# Shaping an antibody interface against HicA

HicA is the toxin of a bacterial toxin-antitoxin pair. The site considered here spans parts of its helices, a neighbouring strand and nearby loops, and the binder is an antibody Fv with chains VH and VL.

Target sequence: MGKKEKILEQARRNPQGLSFDDFESLLLLCRWELKRQRGSHRFWYSPNKYRISIQPMKDGKAKAYQVKQFLETYDRENG

Starting design: VH: QVQLQQSGAELVRPGTSVKVSCKASGYTFTRYSMEWIKQRPGQGLEWIGVISPNDGSANYNEKFRVKATLTADKSSSTAYMQLSSLTSDDSAVYFCARSWLDYWGQGTLVTVSA VL: DIVMTQAAPSVPVTPGESVSISCRSSKSFVEEDGKALLFWFLQRPGQSPQVLIYRASTRYSGVPDRFSGSGSGTAFTLRISRVEAEDVGVYYCMQGVEDPYTFGSGTRLEIK

The two are predicted to dock like this:
Amino acid sequence: MGKKEKILEQARRNPQGLSFDDFESLLLLCRWELKRQRGSHRFWYSPNKYRISIQPMKDGKAKAYQVKQFLETYDRENG
Amino acid sequence: QVQLQQSGAELVRPGTSVKVSCKASGYTFTRYSMEWIKQRPGQGLEWIGVISPNDGSANYNEKFRVKATLTADKSSSTAYMQLSSLTSDDSAVYFCARSWLDYWGQGTLVTVSA
Amino acid sequence: DIVMTQAAPSVPVTPGESVSISCRSSKSFVEEDGKALLFWFLQRPGQSPQVLIYRASTRYSGVPDRFSGSGSGTAFTLRISRVEAEDVGVYYCMQGVEDPYTFGSGTRLEIK
């Protein structure tokens, strides 16, 4: 199981526990593009040009609903 | 303009290691992952793996998981691929390419010769 | 691993005519808006591959409109109309749906 698959499995099982850094590494390994950053908001585009806006929580974790948004888009494009 | 400049050709002996570099310019290095691709003479293209430049996380083709190690240095905008325990089967041209494969390095010829 | 098959290793063509290059996958791809993450590349002699088509049918910026991609499911085609001498090289299809990314074996375009 490669690094991408490990992070993806973690995101599916416990999106609340995913670190923001691991979330952004997952996006890169899935070939999403960080297009723009405004303040704490980071705008990522999927291979099919769907955009999500993400930002870290104060404790350095990803926001669970944003991880779920990514997963829905990822599954639609790659499933 | 986006450029990926790879290190020069390598002539090496079996059982040794080699490290190929890929210096990126013309875009923000940390916004795209980097792919590595192998091409043997008269043969097609094989995907080796992809690296996230942010933290060095990498995903490998299982065929290459022991052979290849991908790293990245954010401060120099350079990706690296190290090939270990070289054999004649490793003689090939190796390319780096930015995610979405829209820009490719010029290729690095690695020749493994006794 | 998904196997990508280009059945023809070479295709001869007379300049000014059209040619089609076929690619088949061992797995049917999920299609966002009807377009699979299927790529076509050209590698001219002595050069790196260059992308022509992504998402099965979308031309990359700067690619002439005489190159077109089509297909869905497991069968994909690159069509080159009005072939020119500069089109000589090896054409590869690639799936970008899952790791490992996999390429077809290549189809060499040769001018008669």
């Amino acid at each position: 199981m490669g690094k991408k698959e490990k992070i993806l499995e973690q995101a599916r099982r416990n999106p609340q526990g995913l670190s923001f850094d691991d979330f952004e590494s997952l996006l890169l390994l899935c070939r999403w593009e960080l297009k723009r950053q405004r303040g704490s908001h980071r705008f990522w585009y999927s291979p099919n040009k769907y955009r999500i806006s993400i930002q870290p929580m104060k404790d350095g974790k990803a926001k669970a609903y944003q991880v779920k948004q990514f997963l829905e888009t990822y599954d639609r494009e790659n499933g | 303009q986006v450029q990926l400049q790879q290190s020069g050709a390598e002539l090496v002996r079996p059982g040794t290691s080699v490290k190929v570099s890929c210096k990126a310019s013309g875009y923000t290095f940390t916004r795209y992952s980097m792919e590595w691709i192998k091409q043997r003479p008269g043969q097609g293209l094989e995907w080796i793996g992809v690296i996230s430049p942010n933290d060095g996380s990498a995903n490998y083709n299982e065929k290459f998981r022991v052979k290849a190690t991908l790293t990245a240095d954010k401060s120099s905008s350079t990706a690296y691929m190290q090939l270990s325990s070289l054999t004649s089967d490793d003689s090939a041209v190796y390319f780096c390419a930015r995610s979405w494969l829209d820009y490719w390095g010029q290729g690095t010829l690695v020749t493994v010769s006794a | 691993d998904i196997v990508m098959t280009q059945a023809a290793p070479s295709v001869p063509v007379t300049p000014g005519e059209s040619v089609s290059i076929s690619c088949r996958s061992s797995k049917s791809f999920v299609e966002e808006d009807g377009k699979a993450l299927l790529f076509w590349f050209l590698q001219r002699p002595g050069q790196s591959p260059q992308v022509l088509i992504y998402r099965a049918s979308t031309r990359y910026s700067g690619v002439p409109d005489r190159f077109s991609g089509s297909g869905s499911g497991t069968a994909f085609t690159l069509r080159i109309s009005r072939v020119e001498a500069e089109d000589v090289g090896v054409y590869y299809c690639m799936q970008g749906v899952e790791d490992p990314y996999t390429f077809g074996s290549g189809t060499r375009l040769e001018i008669k």

In the starting model, VH faces HicA's N-terminus, the helix bearing S25, L28 and L29, and the strand from E33 to K35. VL reaches HicA's N48 and C-terminus, and both chains meet target R31. Numbering runs sequentially along each chain and follows no antibody scheme.

All structures and effects here come from computation, not experiment. Each variant is built on the best design so far, called the reference, and compared with it.

## VL R55E and VL D99T

VL R55 rests against target N48 and hydrogen-bonds to it. VL D99 forms salt bridges with target K4 and R31, though it also lies near the like-charged E5. Are R55E and D99T together tolerated without loss of predicted affinity?

No, predicted affinity falls sharply. The variant has no reliable placement on HicA. Losing the salt bridges may outweigh any relief of repulsion, but the charge reversal at VL 55 could also be responsible.

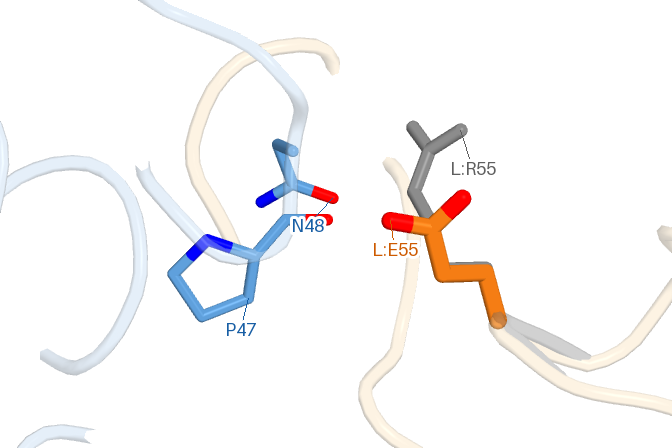
VL R55E is shown near target P47 and N48, with the old side chain gray, the new one orange and target residues blue. Here and below, any dashes link polar atoms that lie close in one sampled model; the discussion ignores those that don't recur across predictions.

## VH S52Y

VH S52, in CDR-H2, nestles against target L28 and L29. With tyrosine here, is modelled binding tighter, looser or the same?

Much looser, and the model settles on no convincing complex. An aromatic ring can pack well with leucines, but there is probably too little room for one this close to the helix.

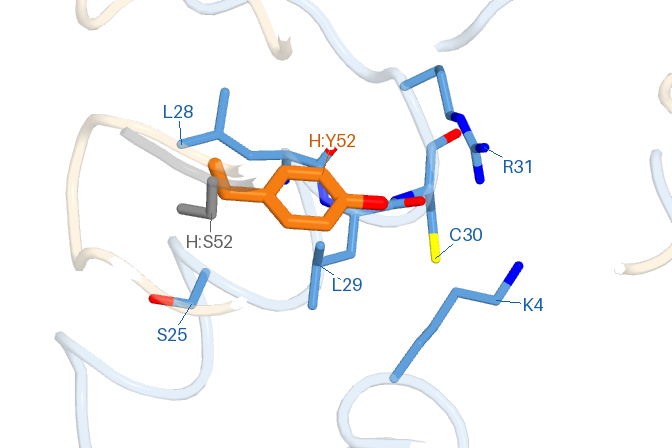
VH S52Y is shown with target S25, L28, L29 and R31.

## VL V97A

VL V97, in CDR-L3, hydrogen-bonds through its backbone to target N78. What is the expected affinity change for V97A?

A large predicted decrease, with no dependable pose. The contacts do not explain this, since alanine offers the same backbone groups. Valine's branched side chain may help hold the loop in shape.

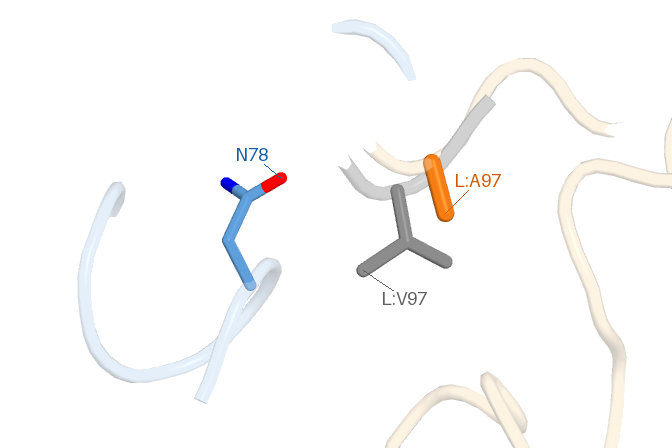
VL V97A is shown beside target N78.

## VL Y101K

VL Y101, also in CDR-L3, lies against target R31 and hydrogen-bonds to it. Can it become lysine without loss of predicted affinity?

No, the predicted loss is large, and the binding arrangement becomes uncertain. Lysine removes the ring and brings a positive charge toward an arginine, both likely drawbacks. The starting design remains the reference.

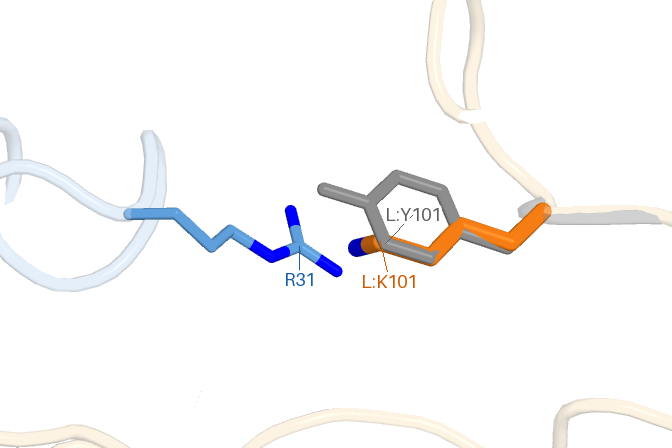
VL Y101K is shown beside target R31.

## VH Y32S and VH S57K

VH Y32, in CDR-H1, touches and hydrogen-bonds to target E33, while VH S57, in CDR-H2, touches target K3. What is the verdict on Y32S with S57K: tighter, looser or the same predicted binding?

Tighter, by prediction. VH S32 keeps a hydrogen bond to target E33, and VH K57 lies along target K3 and I7 while forming a salt bridge with D22. Nearby, VH R31 gains a backbone hydrogen bond with target L34, and VH S52 bonds to target S25. Meanwhile, VL V30 eases away from target G79, and VL E32 loses its packing with target N48 and its bond to Y50.

Lysine plausibly suits this spot because its long stem covers nonpolar surface while its tip meets an acid, although neither mutation is tested alone. Both enter the reference.

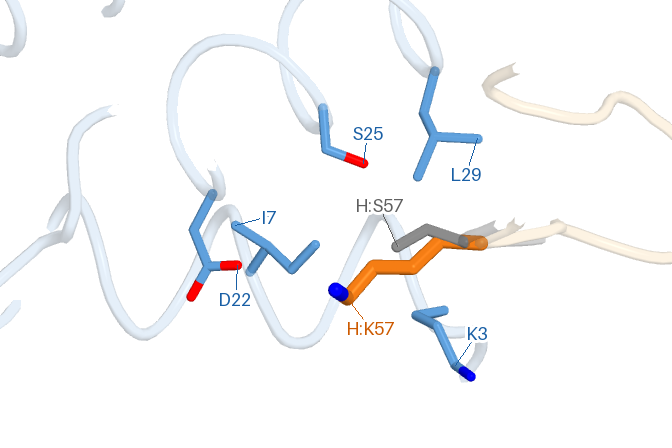
VH S57K is shown with target K3, I7, D22, S25 and L29.

## VH D55G

VH D55, in CDR-H2, hydrogen-bonds to target S25 but sits near the like-charged target D22. What affinity change is expected from D55G?

A predicted decrease. Glycine makes no lasting contact with HicA, and VH S52 also loses its bond to target S25. Those bonds seem to be worth more than the repulsion costs, and glycine may also make the loop floppier.

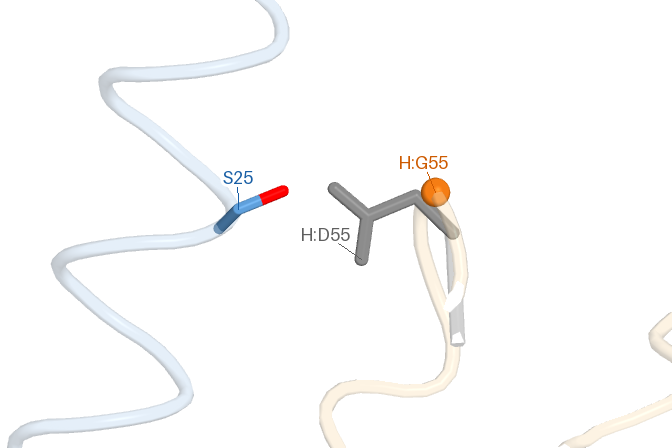
VH D55G is shown beside target S25.

## VH E35I and VL V30K

VH E35 forms a salt bridge with target R31, whereas VL V30 now only grazes target G79. Does predicted affinity survive E35I with V30K?

No, it drops steeply in the model, and the antibody sits differently. VH I35 finds no stable partner, while VL K30 lies against target Y65 and bonds to it through its own backbone. Removing an acid from beside target R31 is a plausible cause, but the two mutations cannot be separated here.

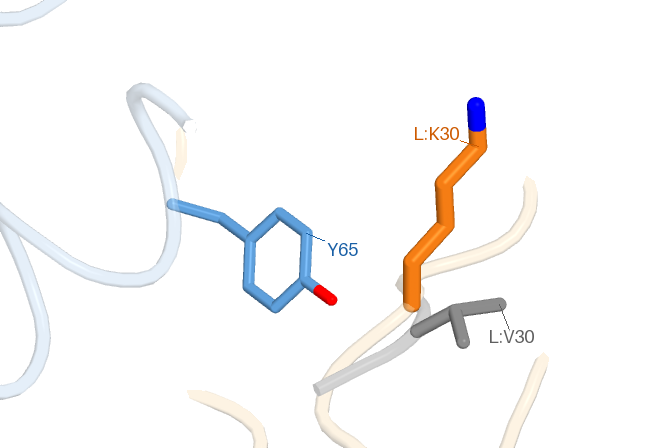
VL V30K is shown near target Y65, with the old binder overlaid on the variant's pose.

## VH S33V and VH W100Y

VH S33 touches target L28 and hydrogen-bonds to its backbone. VH W100, in CDR-H3, bonds to the backbone of target R31 and leans on P47. Do S33V and W100Y leave modelled binding tighter, looser or the same?

Far looser, by prediction. VH V33 touches target L28 and R31 but has no hydroxyl for the backbone bond. VH Y100 preserves tryptophan's bond and contacts target R31, E33 and P47. Elsewhere, hydrogen bonds from VH R31, S32 and S52 to target L34, E33 and S25, respectively, disappear. Added packing apparently cannot make up for a disturbed polar network, whichever mutation disturbs it.

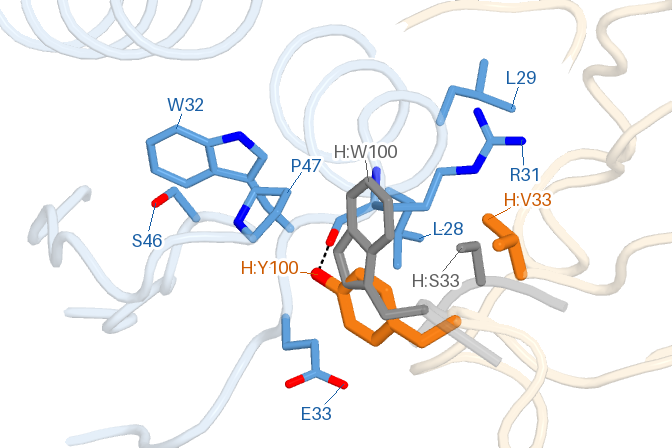
VH W100Y and S33V are shown with target L28, R31, E33 and P47.

## VH S32Y and VH N54I

VH S32 hydrogen-bonds to target E33, and VH N54 rests on target L28. How is affinity expected to change with S32Y and N54I?

A large decrease is predicted, with no trustworthy pose. The starting design accommodates tyrosine at VH 32, so some suspicion falls on the isoleucine, whose branched, nonpolar side chain may fit CDR-H2 poorly. This pair alone cannot establish that.

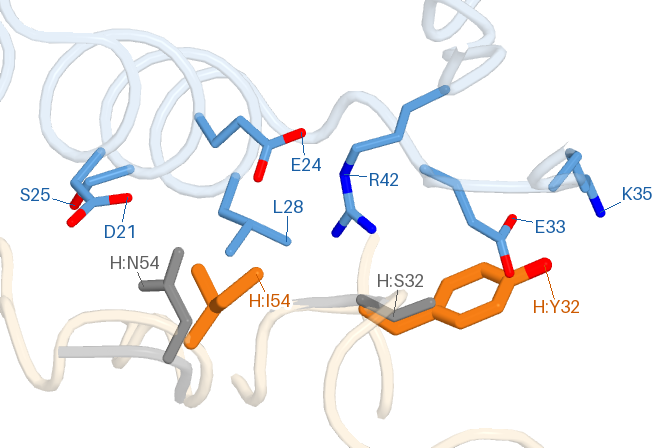
VH N54I and S32Y are shown with target E24, S25, L28, E33 and K35.

## VL E32Y

VL E32, in CDR-L1, forms a salt bridge with target R76 in the starting design but only brushes it in the reference. Is E32Y tolerated without loss of predicted affinity?

Yes, and predicted affinity even improves. VL Y32 packs against target N48 and E77, and VL V30 settles against target N78 and G79. A broad, neutral ring probably fills this edge better than an acid that is making little use of its charge. E32Y joins the reference.

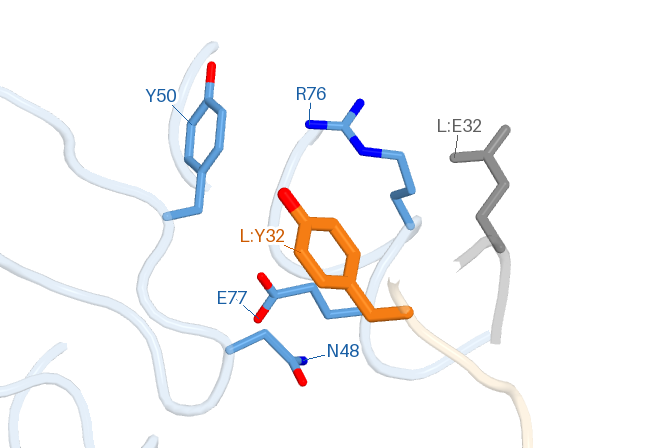
VL E32Y is shown with target N48, Y50, R76 and E77.

## VH S52L and VL Y101F

VH S52 hydrogen-bonds to target S25 and touches L28 and L29, while VL Y101 both packs against and bonds to target R31. With S52L and Y101F, is computed binding tighter, looser or the same?

Much looser in the prediction, which yields no well-defined complex. Leucine may crowd the helix, and phenylalanine lacks the hydroxyl that bonds to the arginine. Either or both could account for the loss.

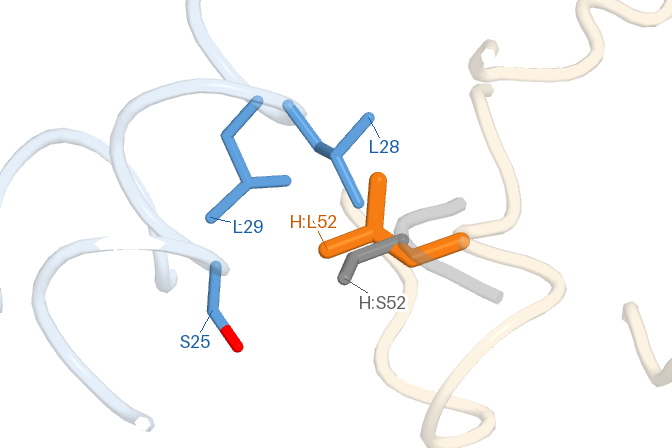
VH S52L is shown with target S25, L28 and L29.

## VH P53L

VH P53, in CDR-H2, makes only glancing contact with target L28. What is the expected affinity change for P53L?

A predicted decrease. Leucine likewise hardly reaches target L28, and the bonds from VH S32 to target E33 and from VH S52 to target S25 vanish. Proline's rigid backbone probably helps position other residues.

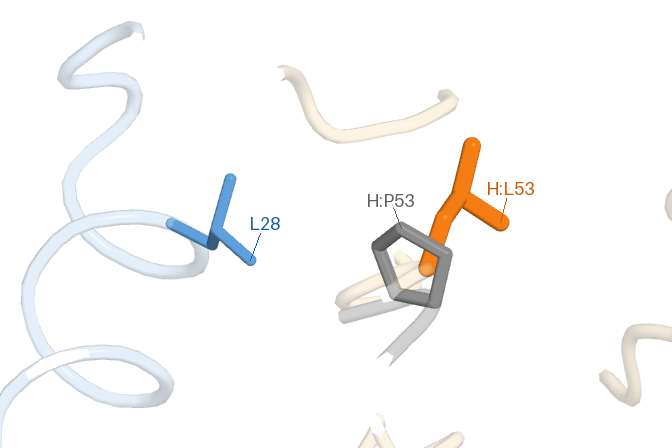
VH P53L is shown beside target L28.

## VH E35D and VH S52P

VH E35 pairs with the charge of target R31, and VH S52 meets target S25, L28 and L29. Are E35D and S52P tolerated with predicted affinity intact?

No, the predicted loss is severe, and no clear pose emerges. Aspartate keeps the charge but may be too short to reach the arginine, while proline may distort CDR-H2. Their separate effects are unknown.

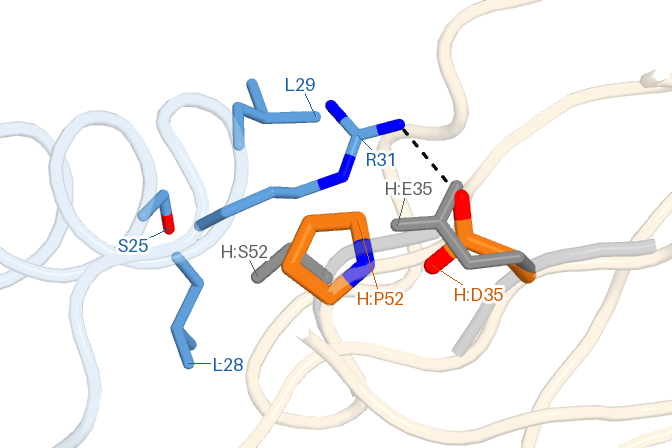
VH S52P and E35D are shown with target S25, L28, L29 and R31.

## VH N54I and VL Y101H

VH N54 contacts target L28, and VL Y101 meets target R31 with packing and a hydrogen bond. What is the verdict on N54I with Y101H: tighter, looser or the same modelled binding?

Far looser, with the model unable to place the antibody reliably. Histidine's smaller ring may not reproduce tyrosine's hold on the arginine. N54I again appears in a poor variant, but again with a partner that could share the blame.

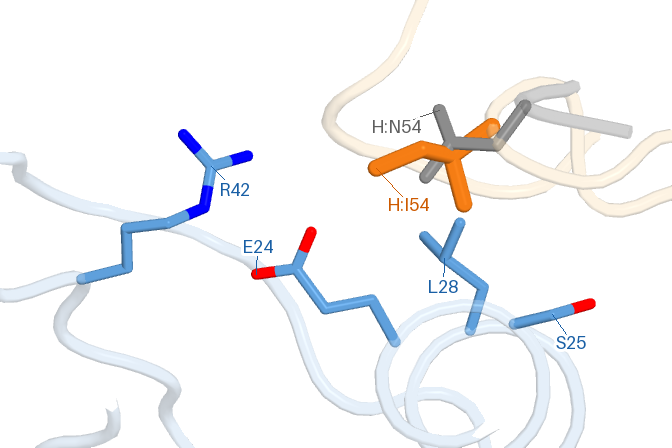
VH N54I is shown with target E24, S25, L28 and R42.

## VH S52A

VH S52 still sits against target L28 and L29 and hydrogen-bonds to S25. What change in affinity is expected from S52A?

A predicted increase. Alanine keeps the contact with both leucines, and VH N54 now bonds to target S25. A small nonpolar side chain likely suits this snug, greasy spot, with a neighbour taking over the polar role. That reading also fits the poor results of the variants carrying tyrosine, leucine or proline here. S52A is carried into the reference.

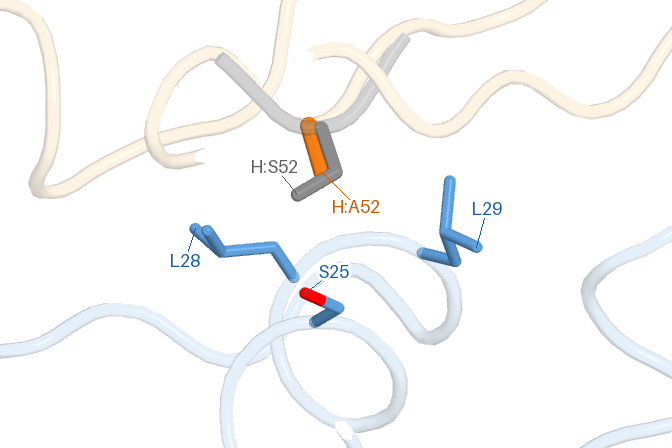
VH S52A is shown with target S25, L28 and L29.

## VH R31L

VH R31, in CDR-H1, packs against target L34, shares a backbone hydrogen bond with it, and bonds to the backbone of target K35. Is R31L tolerated without loss of predicted affinity?

No, predicted affinity declines. Leucine retains the packing and backbone bond with target L34 but loses the bond to K35. Arginine's long reach and polar tip seem useful along this strand, and the reference keeps it.

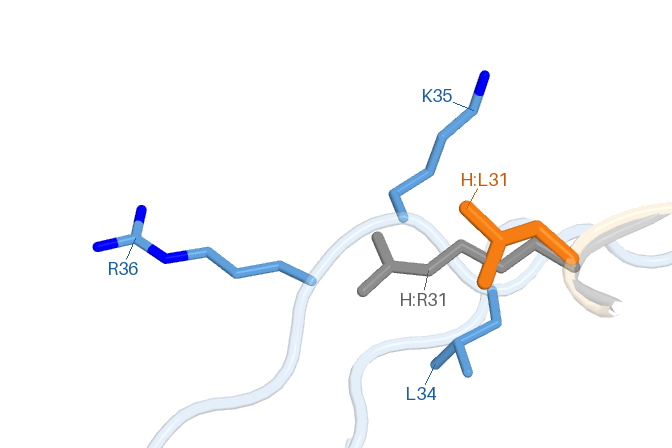
VH R31L is shown with target L34, K35 and R36.

## The design with VH Y32S, S52A and S57K and VL E32Y

The best design overall carries these four mutations. Its interface is modelled with confidence, and it is predicted to bind far better than the starting design.

Final design: VH: QVQLQQSGAELVRPGTSVKVSCKASGYTFTRSSMEWIKQRPGQGLEWIGVIAPNDGKANYNEKFRVKATLTADKSSSTAYMQLSSLTSDDSAVYFCARSWLDYWGQGTLVTVSA VL: DIVMTQAAPSVPVTPGESVSISCRSSKSFVEYDGKALLFWFLQRPGQSPQVLIYRASTRYSGVPDRFSGSGSGTAFTLRISRVEAEDVGVYYCMQGVEDPYTFGSGTRLEIK

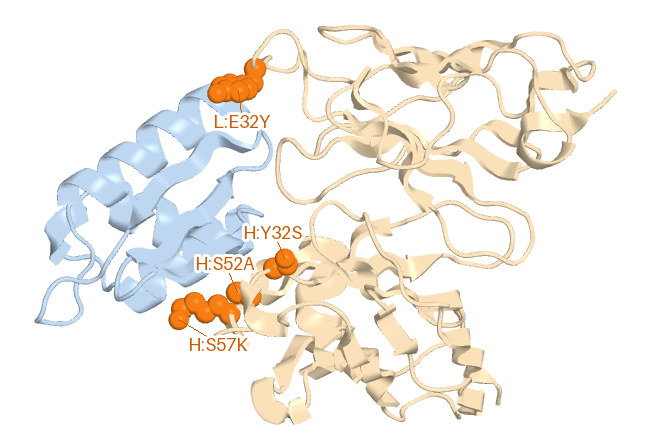
The whole final complex is shown with HicA pale blue, the antibody pale orange and the side chains that differ from the start as orange spheres.

## What HicA wants from a binder

The predictions favor surrounding target R31 with the acids VH E35 and VL D99 and the ring and hydroxyl of VL Y101. Every variant that alters this group fares far worse, although only VL Y101K is tested alone.

Against the target helix, they favor a small residue at VH 52, with alanine the best tried, followed by proline at VH 53 and the polar VH N54 and D55 to engage target S25. Lysine at VH 57, reaching target D22, is favored together with serine at VH 32, facing target E33. VH R31, S33 and W100 supply side chains that hydrogen-bond to the target's backbone, and tyrosine at VL 32 adds packing near target N48 and E77.

The predictions argue against bulk at VH 52, a positive charge at VL 101, and trading away hydrogen bonds that no neighbour can replace. They also caution against changing VH P53 or VL V97, whose side chains appear to matter despite making little contact with HicA.